# Nanobody substitutions against a Weissella STAS-like domain-containing protein

Target sequence: MKEQVIKLFEILGKEKGLDQHDGEIIHEIIATNIKNQTKSIVDFSGLSVIPSFFINHAIGQLYSEYSSNTLNDYVSFDVDTLTPTQIKQIKIAMSIARTQLSSEELDADER

Starting nanobody, numbered sequentially along the chain: QVQLVESGGGLVQAGASLRLSCAASGSINGISPRGLGWYRQAPGKQRELVAAIDVWDDSTNYADSVKGRFTISRDRAKNMVYLQMNSLKPEDTAVYYCNFSRYDGDYVEESWGQGTQVTVSS

Backbone model:
């Protein structure tokens, strides 16, 4: 399988202040790689703050287009480029993205 | 997919040590939280967690019955997971299973090894 390292700092030119538009840029790169059967390995080197809404727009919203199995086959985080605090931030952001799916399932059951 | 093969089980006397190994094949990285771990099942009992290690930050979790005696570790380069079992007791007799767990919201997807027998004689 082809692999591409997605170096966020090199692509975005920012160490902090990441916004929704930055997330959409990364999302399109990853989505294109999935279509081309290329694995994306996300490299966080050079970033100081990683907001949860950035991760949600870049990666979390891929759950609306692809199964969890597909995403886990084609997308990974280079955890060696993250601090322990940043790992916690990413765990929270990804839990929120998956919780949105679970909340929809729970609401449907209650109806 | 992740495939798991255990080794290192055997028959030992109480008080002895044993090291279990688990070879993981395939990519264990991804975007969902995930762990590697050891479970055990004694005859007539339910399978129980022994030790687990988080793939992202290497944090560990142990069953109370093994704390201070067992140590889980891994070699990231070789995709190996180890369970060092010290001060073994007859109560540790069980089939030990390597496990990979991926947490996708409320669902857990799991892969299991075939198991390796550990028998501790008094």
């Amino acid at each position: 399988m082809k692999e591409q390292v997605i170096k966020l700092f090199e692509i975005l030119g920012k160490e902090k202040g990441l916004d929704q538009h930055d997330g959409e840029i990364i999302h399109e790169i990853i989505a294109t790689n999935i279509k081309n059967q290329t694995k994306s390995i996300v490299d966080f080197s050079g970033l100081s703050v990683i907001p949860s809404f950035f991760i949600n727009h870049a990666i979390g919203q891929l759950y609306s287009e692809y199964s969890s199995n597909t995403l886990n086959d084609y997308v990974s985080f280079d955890v060696d480029t993250l601090t322990p605090t940043q790992i916690k931030q990413i765990k929270i952001a990804m839990s929120i993205a998956r919780t949105q799916l679970s909340s929809e399932e729970l609401d449907a059951d209650e109806r | 997919q992740v495939q798991l093969v255990e080794s290192g089980g055997g028959l030992v006397q109480a008080g002895a040590s044993l090291r279990l190994s688990c070879a993981a094949s395939g990519s264990i990285n991804g975007i969902s939280p995930r762990g590697l771990g050891w479970y055990r099942q004694a005859p007539g009992k339910q399978r129980e967690l022994v030790a687990a290690i988080d793939v992202w930050d290497d944090s560990t979790n142990y069953a109370d019955s093994v704390k201070g005696r067992f140590t889980i570790s891994r070699d990231r380069a070789k995709n190996m997971v180890y369970l060092q079992m010290n001060s073994l007791k007859p109560e540790d007799t069980a089939v030990y299973y390597c496990n990979f767990s991926r947490y996708d919201g409320d669902y857990v997807e799991e892969s299991w090894g075939q198991g390796t027998q550990v028998t501790v004689s008094s």

All structures and effects here are computed rather than measured, with each outcome drawn from a comparison of predicted interfaces.

## The rim of the interface

Q: Binder residues G35 in CDR1 and Y107 and V108 in CDR3 have no steady contact with the target. Do G35->S, Y107->T and V108->T together raise predicted binding?

A: Yes, predicted binding goes up, and this design becomes the template, the best so far and the base for further substitutions. The new residues make no steady contact either, so contacts do not explain the gain, and no one substitution can take the credit.

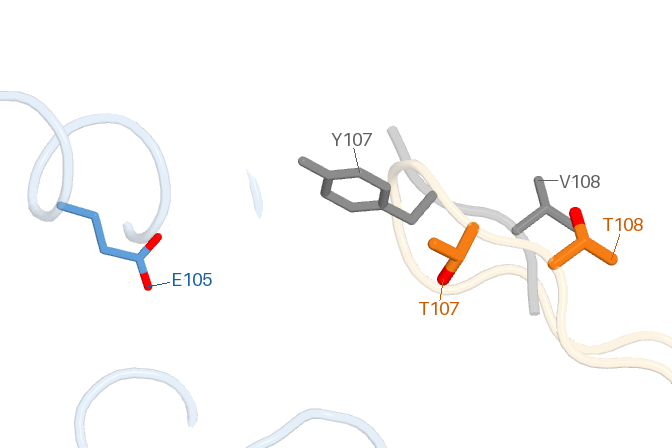
Y107->T and V108->T near target E105, with old side chains in gray, new ones in orange and target residues in blue. In every panel, a dashed line is a polar contact in that particular model; the description keeps to bonds found in a majority of the models.

Q: In CDR1, binder S27 grazes target D73, while binder G30 brushes target N72, V75, S76 and F77. How would S27->Y with G30->Q change the modelled interaction?

A: It is predicted to weaken greatly, so the template stays. The binder can no longer be placed on the target with confidence. There may be too little room for a larger side chain at one or both positions, or the loop may need glycine's flexibility.

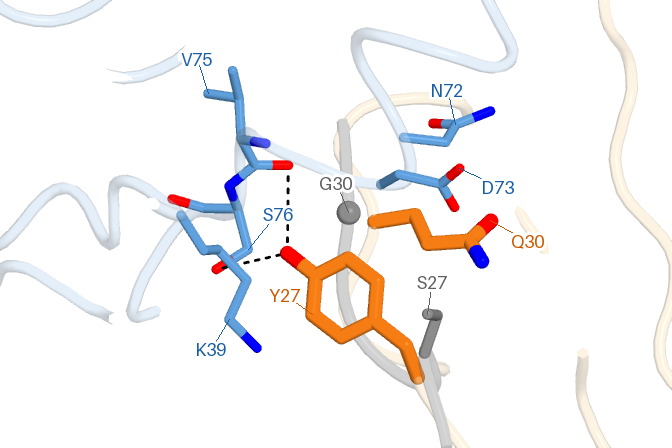
S27->Y and G30->Q with target K39, N72, D73, V75 and S76.

Q: Binder R34 in CDR1 hydrogen-bonds to target N72, and binder S101 in CDR3 has no steady partner. Imagine a design that differs from the template only by R34->S and S101->A. How would its predicted affinity compare?

A: Predicted affinity is higher, and both substitutions join the template. Neither new residue holds a target contact. Binder R102 moves its hydrogen bond from target N69 to N72, and binder S27 settles against target D73. Removing the long arginine may ease crowding around N72, though the alanine could matter too.

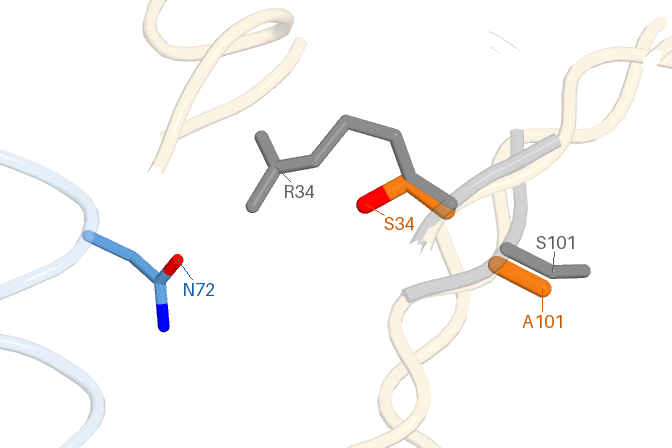
R34->S and S101->A with target N72.

Q: Binder D58 in CDR2 makes no lasting contact with the target. Does D58->G improve predicted binding, or is it a liability?

A: Neither; it is predicted to be about neutral, and the template keeps D58. Glycine also finds no partner, which suggests that this side chain adds little to the interface.

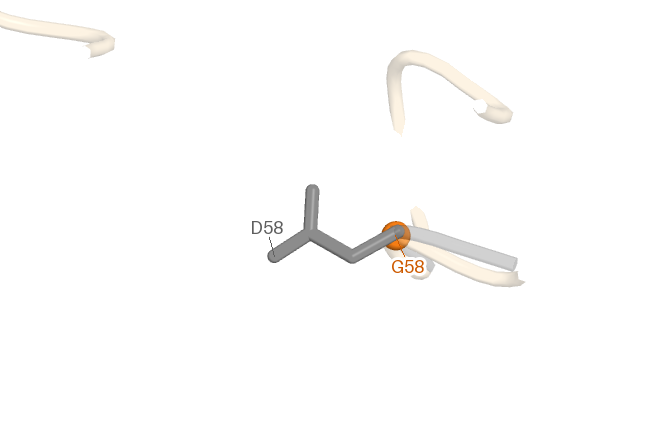
D58->G, with no target residue close enough to be drawn.

## The hydrophobic patch around target F77

Q: Binder I31 in CDR1 nestles among target I59, Y63, L71, V75, F77 and M94, with a backbone hydrogen bond to N72. Binder W56 in CDR2 lies against target F77, V79, I87 and K91. Would I31->L with W56->E compromise the modelled hold?

A: Yes, the predicted hold is far weaker, and the template is kept. No reliable binding pose emerges. Glutamate puts a charge where a broad ring covered mostly nonpolar surface, a plausible cause, but leucine's different branching may also fit poorly.

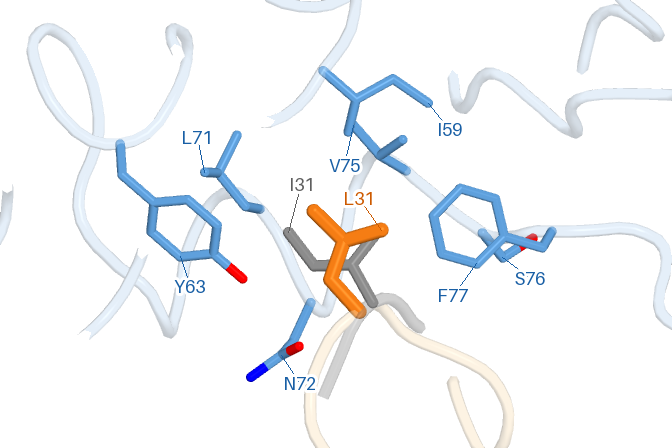
I31->L among target I59, Y63, L71, N72, V75, S76 and F77.

Q: Binder N29 in CDR1 lightly touches target K39, N72, V75 and S76, and binder W56 covers target F77, V79, I87 and K91. Can I make N29->Q and W56->I and expect to keep binding?

A: No, predicted binding drops sharply, and neither is carried forward. The complex is too uncertain to read contacts from. Isoleucine is hydrophobic but much smaller than tryptophan, so the patch may need a large flat ring, although N29->Q could share the blame.

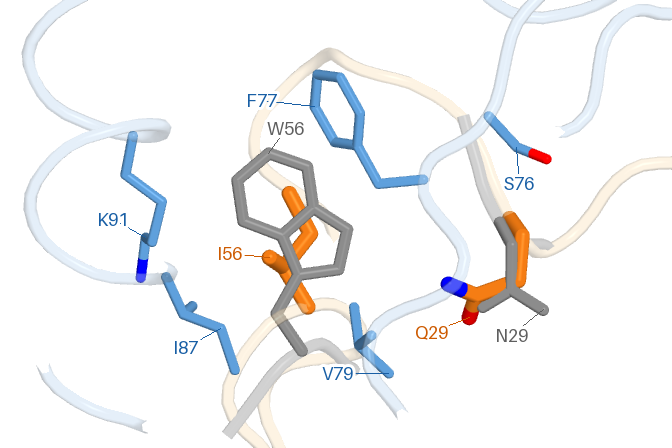
W56->I and N29->Q with target S76, F77, V79, I87 and K91.

## The polar surface around target N69 and D73

Q: Binder E109 in CDR3 only just reaches target N69. Does E109->T make the nanobody bind better in the prediction?

A: Yes, predicted binding rises, and E109->T enters the template. The threonine has no steady target contact, but binder R102 switches its hydrogen bond from target N72 back to N69. The benefit may be indirect, with removal of a negative charge freeing the arginine to reposition.

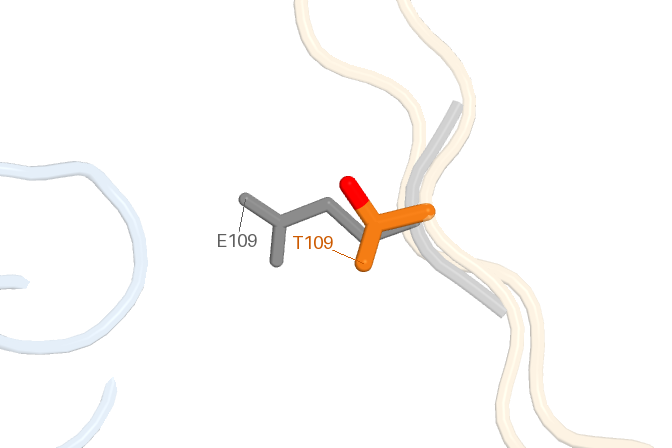
E109->T, with the old binder laid onto the new pose and no target residue near enough to be drawn.

Q: Binder S27 in CDR1 now rests against target D73 and hydrogen-bonds to it. How would S27->K change the modelled interaction?

A: It is predicted to become much weaker, so S27 stays. The lysine touches target M1 and D73 and bonds to the D73 backbone, but it also comes close to the positive target K39. Elsewhere, binder I31, W56 and R102 lose their respective contacts with target I59, I90 and N69. Repulsion and added bulk probably outweigh any attraction to the aspartate.

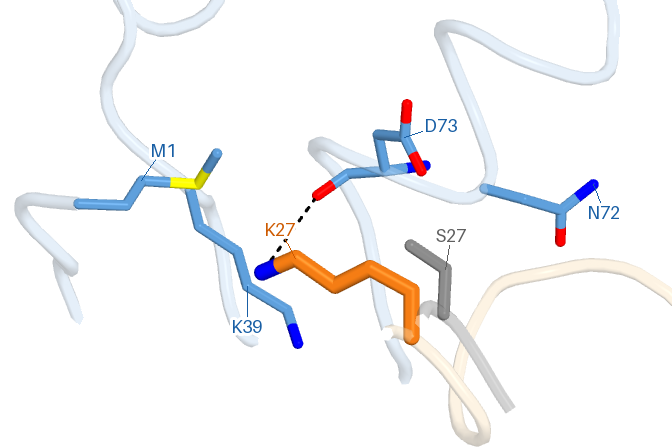
S27->K with target M1, K39, N72 and D73.

## The surface around target Y63 and R98

Q: Binder G105 in CDR3 has no steady target contact. Imagine the template with only G105->M changed. How would its predicted affinity compare?

A: Predicted affinity is far lower, and the glycine is retained. Methionine leans on target R98 and L101, while binder R102 loses its hydrogen bond to target N69. A side chain here may reshape CDR3 at a cost that the new packing cannot repay.

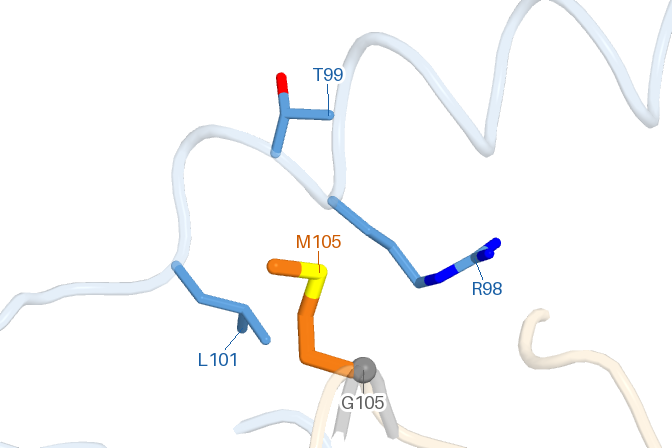
G105->M with target R98, T99 and L101, the old binder laid onto the new pose.

Q: Binder S32 in CDR1 hydrogen-bonds to target N72 through both backbone and side chain. Does S32->D improve predicted binding, or is it a liability?

A: It is a predicted liability and is not adopted. Aspartate keeps the bonds to target N72, adds one to Y63 and forms a salt bridge with R98, but binder R102 lets go of target N69. The local contacts look favorable and do not explain the decline. One possibility is the cost of stripping water from a charged group.

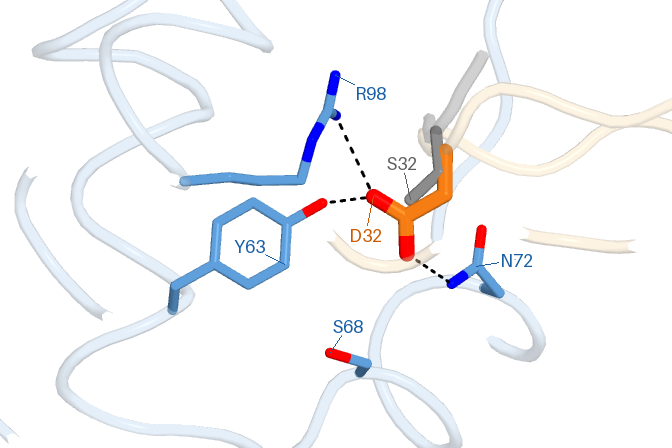
S32->D with target Y63, S68, N72 and R98.

Q: Starting from the same binder serine and its bonds to target N72, would S32->Y compromise the modelled hold?

A: Yes, the computed hold loosens greatly, and S32 remains. Tyrosine presses against target Y63, S68, L71 and R98, but binder positions 31 and 32 both lose their hydrogen bonds to target N72. Binder I31 bonds to target Y63 instead, and binder S27 leaves target D73. The ring seems to push CDR1 out of register.

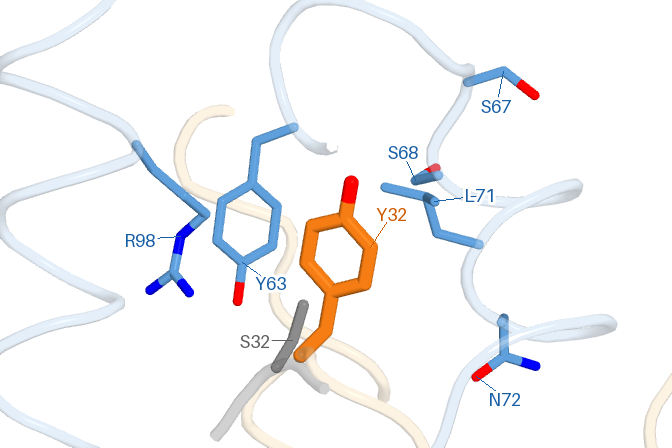
S32->Y with target Y63, S67, S68, L71, N72 and R98.

## Charged and polar contacts at target K91, S68 and N69

Q: In CDR2, binder D54 and D57 form salt bridges with target K91, and D57 also touches target I87. In CDR3, binder D104 hydrogen-bonds to target S68. Can I make D54->Y, D57->S and D104->N and expect to keep binding?

A: No, predicted binding falls steeply, and the template stands. The binder shifts, bringing its Y54 against target A108 and its S57 into hydrogen bonds with target D109. Binder N104 only skims target S68, N72 and R98. Losing the acidic partners of K91 plausibly unmoors CDR2, though the effect of D104->N cannot be separated out.

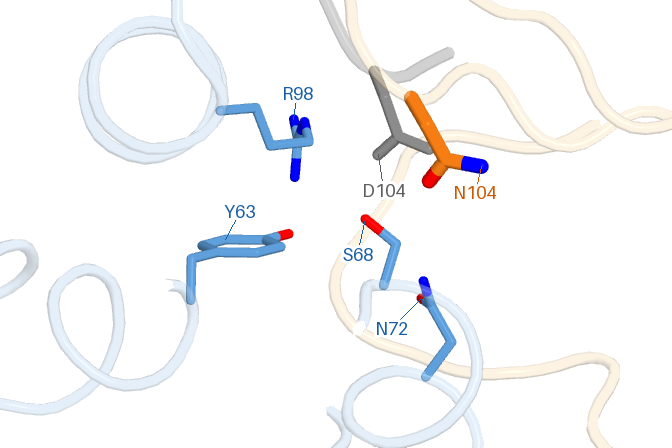
D104->N with target Y63, S68, N72 and R98.

Q: Binder S32 bonds to target N72, while binder G105 has no regular partner. Do S32->E and G105->D together raise predicted binding?

A: No, the design is predicted to bind worse and is set aside. Binder E32 hydrogen-bonds to target Y63, S68 and N72, and binder D104 and D105 both form salt bridges with target R98. However, binder W56 loses target I90, and binder R102 loses its bond to target N69. The new polar links may draw the loops away from a better fit.

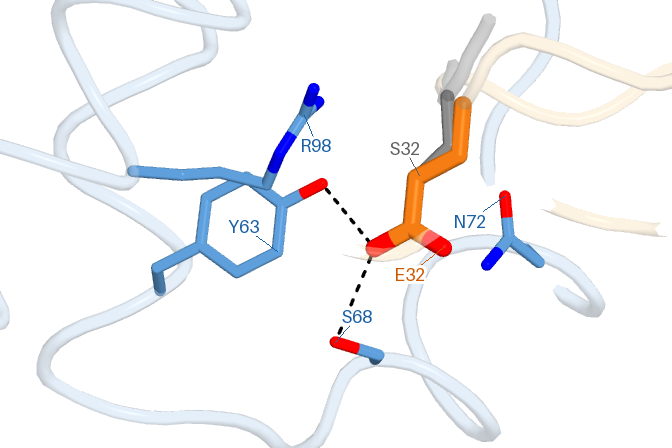
S32->E with target Y63, S68, N72 and R98.

Q: Binder S27 bonds to target D73, and binder D104 to target S68. Binder R102 in CDR3 bonds to target N69 and lies along N72. How would S27->N, R102->Q and D104->N change the modelled interaction?

A: They are predicted to weaken it severely, and none is kept. Binder N27 bonds to the backbone of target N72 and D73. Binder Q102 scarcely reaches N72, and binder N104 touches target S68 without a hydrogen bond. Neutral amides appear to be poor stand-ins for the charged CDR3 pair, although position 27 may contribute.

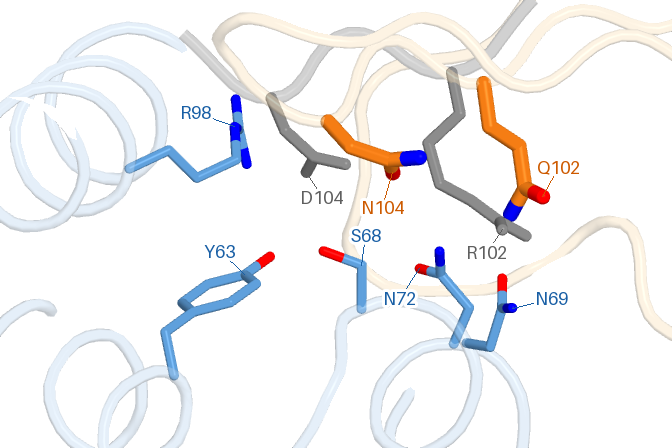
D104->N and R102->Q with target Y63, S68, N69, N72 and R98.

Q: Imagine a design whose only change is G105->D, at the CDR3 glycine that lacks a steady target contact. How would its predicted affinity compare with the template's?

A: Predicted affinity is lower, so G105 stays. Aspartate gains a hydrogen bond to target S95 and a salt bridge with R98, while the bond from binder R102 to target N69 disappears again. This substitution is therefore unfavorable even without S32->E. Since methionine also does poorly here, the loop may depend on glycine's small size or backbone freedom.

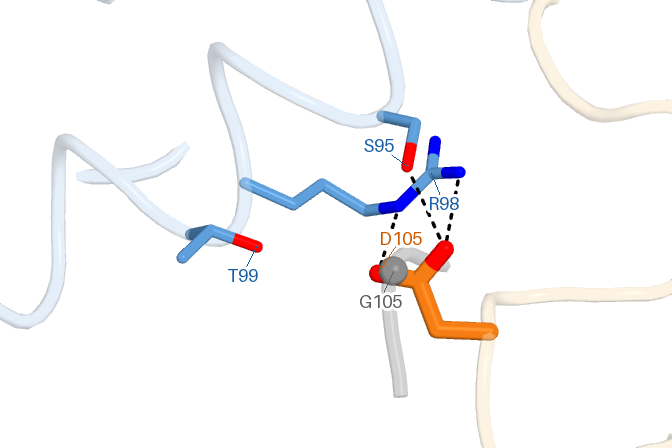
G105->D with target S95, R98 and T99.

## Where CDR1 and CDR2 meet the target

Q: Binder N29 brushes target K39, N72, V75 and S76. Binder D54 and D57 pair with target K91, with D57 also against target I87. Do N29->P, D54->Y and D57->H improve predicted binding, or are they a liability?

A: They are a large predicted liability, and the template is unchanged. The prediction settles on no trustworthy arrangement of the two proteins. Removing both acids beside target K91 is a likely cause, but proline could also bend CDR1 unfavorably.

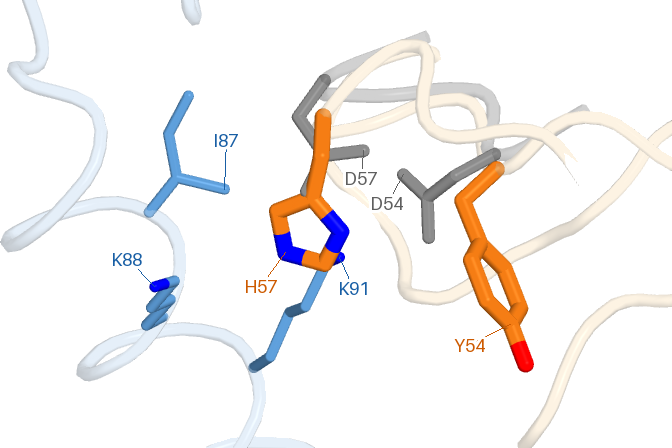
D54->Y and D57->H with target I87, K88 and K91, the variant laid onto the earlier design's pose.

Q: Binder I31 sits among target I59, Y63, L71, V75, F77 and M94. Both it and binder S32 bond to target N72, and binder D104 bonds to target S68. Would I31->W, S32->Q and D104->V compromise the modelled hold?

A: Yes, the expected hold is much weaker, and the design is dropped. Its position on the target is uncertain, so any reason is tentative. Tryptophan may overfill the space that isoleucine occupies, glutamine may crowd target N72, and valine's side chain cannot hydrogen-bond to target S68.

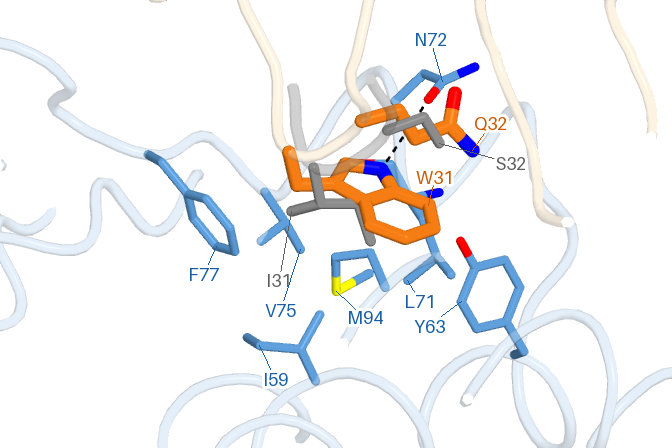
I31->W and S32->Q with target I59, Y63, L71, N72, V75, F77 and M94.

## The whole interface

The best design carries R34->S, G35->S, S101->A, Y107->T, V108->T and E109->T. It is predicted to bind far better than the starting nanobody, and its interface is modelled with confidence.

Final sequence: QVQLVESGGGLVQAGASLRLSCAASGSINGISPSSLGWYRQAPGKQRELVAAIDVWDDSTNYADSVKGRFTISRDRAKNMVYLQMNSLKPEDTAVYYCNFARYDGDTTTESWGQGTQVTVSS

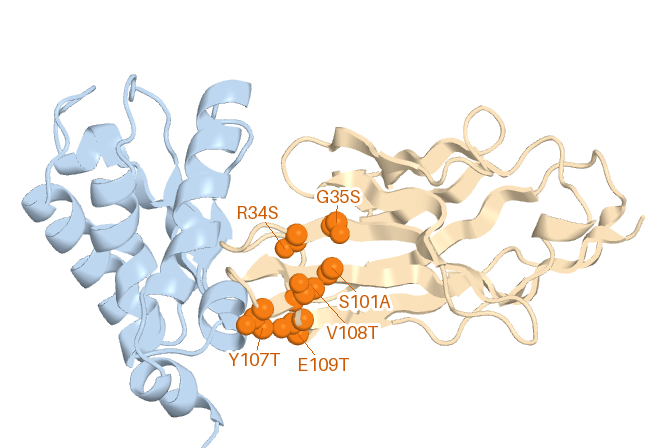
The final complex, with the target in pale blue, the binder in pale orange and side chains that differ from the start as orange spheres.

The predictions favor a binder built on two hydrophobic anchors. One is a branched aliphatic side chain, I31, among target I59, Y63, L71, V75, F77 and M94. The other is a broad aromatic ring, W56, over target F77, V79, I87, I90 and K91.

Around these, they favor small serines at binder positions 27 and 32, bonding to target D73 and N72 respectively, and acids at binder positions 54 and 57 facing target K91. In CDR3 they favor R102 reaching target N69 and N72, D104 bonding to target S68, and glycine at 105. Single substitutions support the preferences at 27, 32 and 105, while the others rest on contacts and combined changes.

The predictions argue against enlarging the binder's S27, S32 or G105, even when that adds contacts, as it does with target R98. They also disfavor a positive charge near target K39 and designs that replace the anchors or the charged contacts. The predicted gains come from changes at the rim, mostly to smaller side chains that make no steady target contact and leave the central residues in place.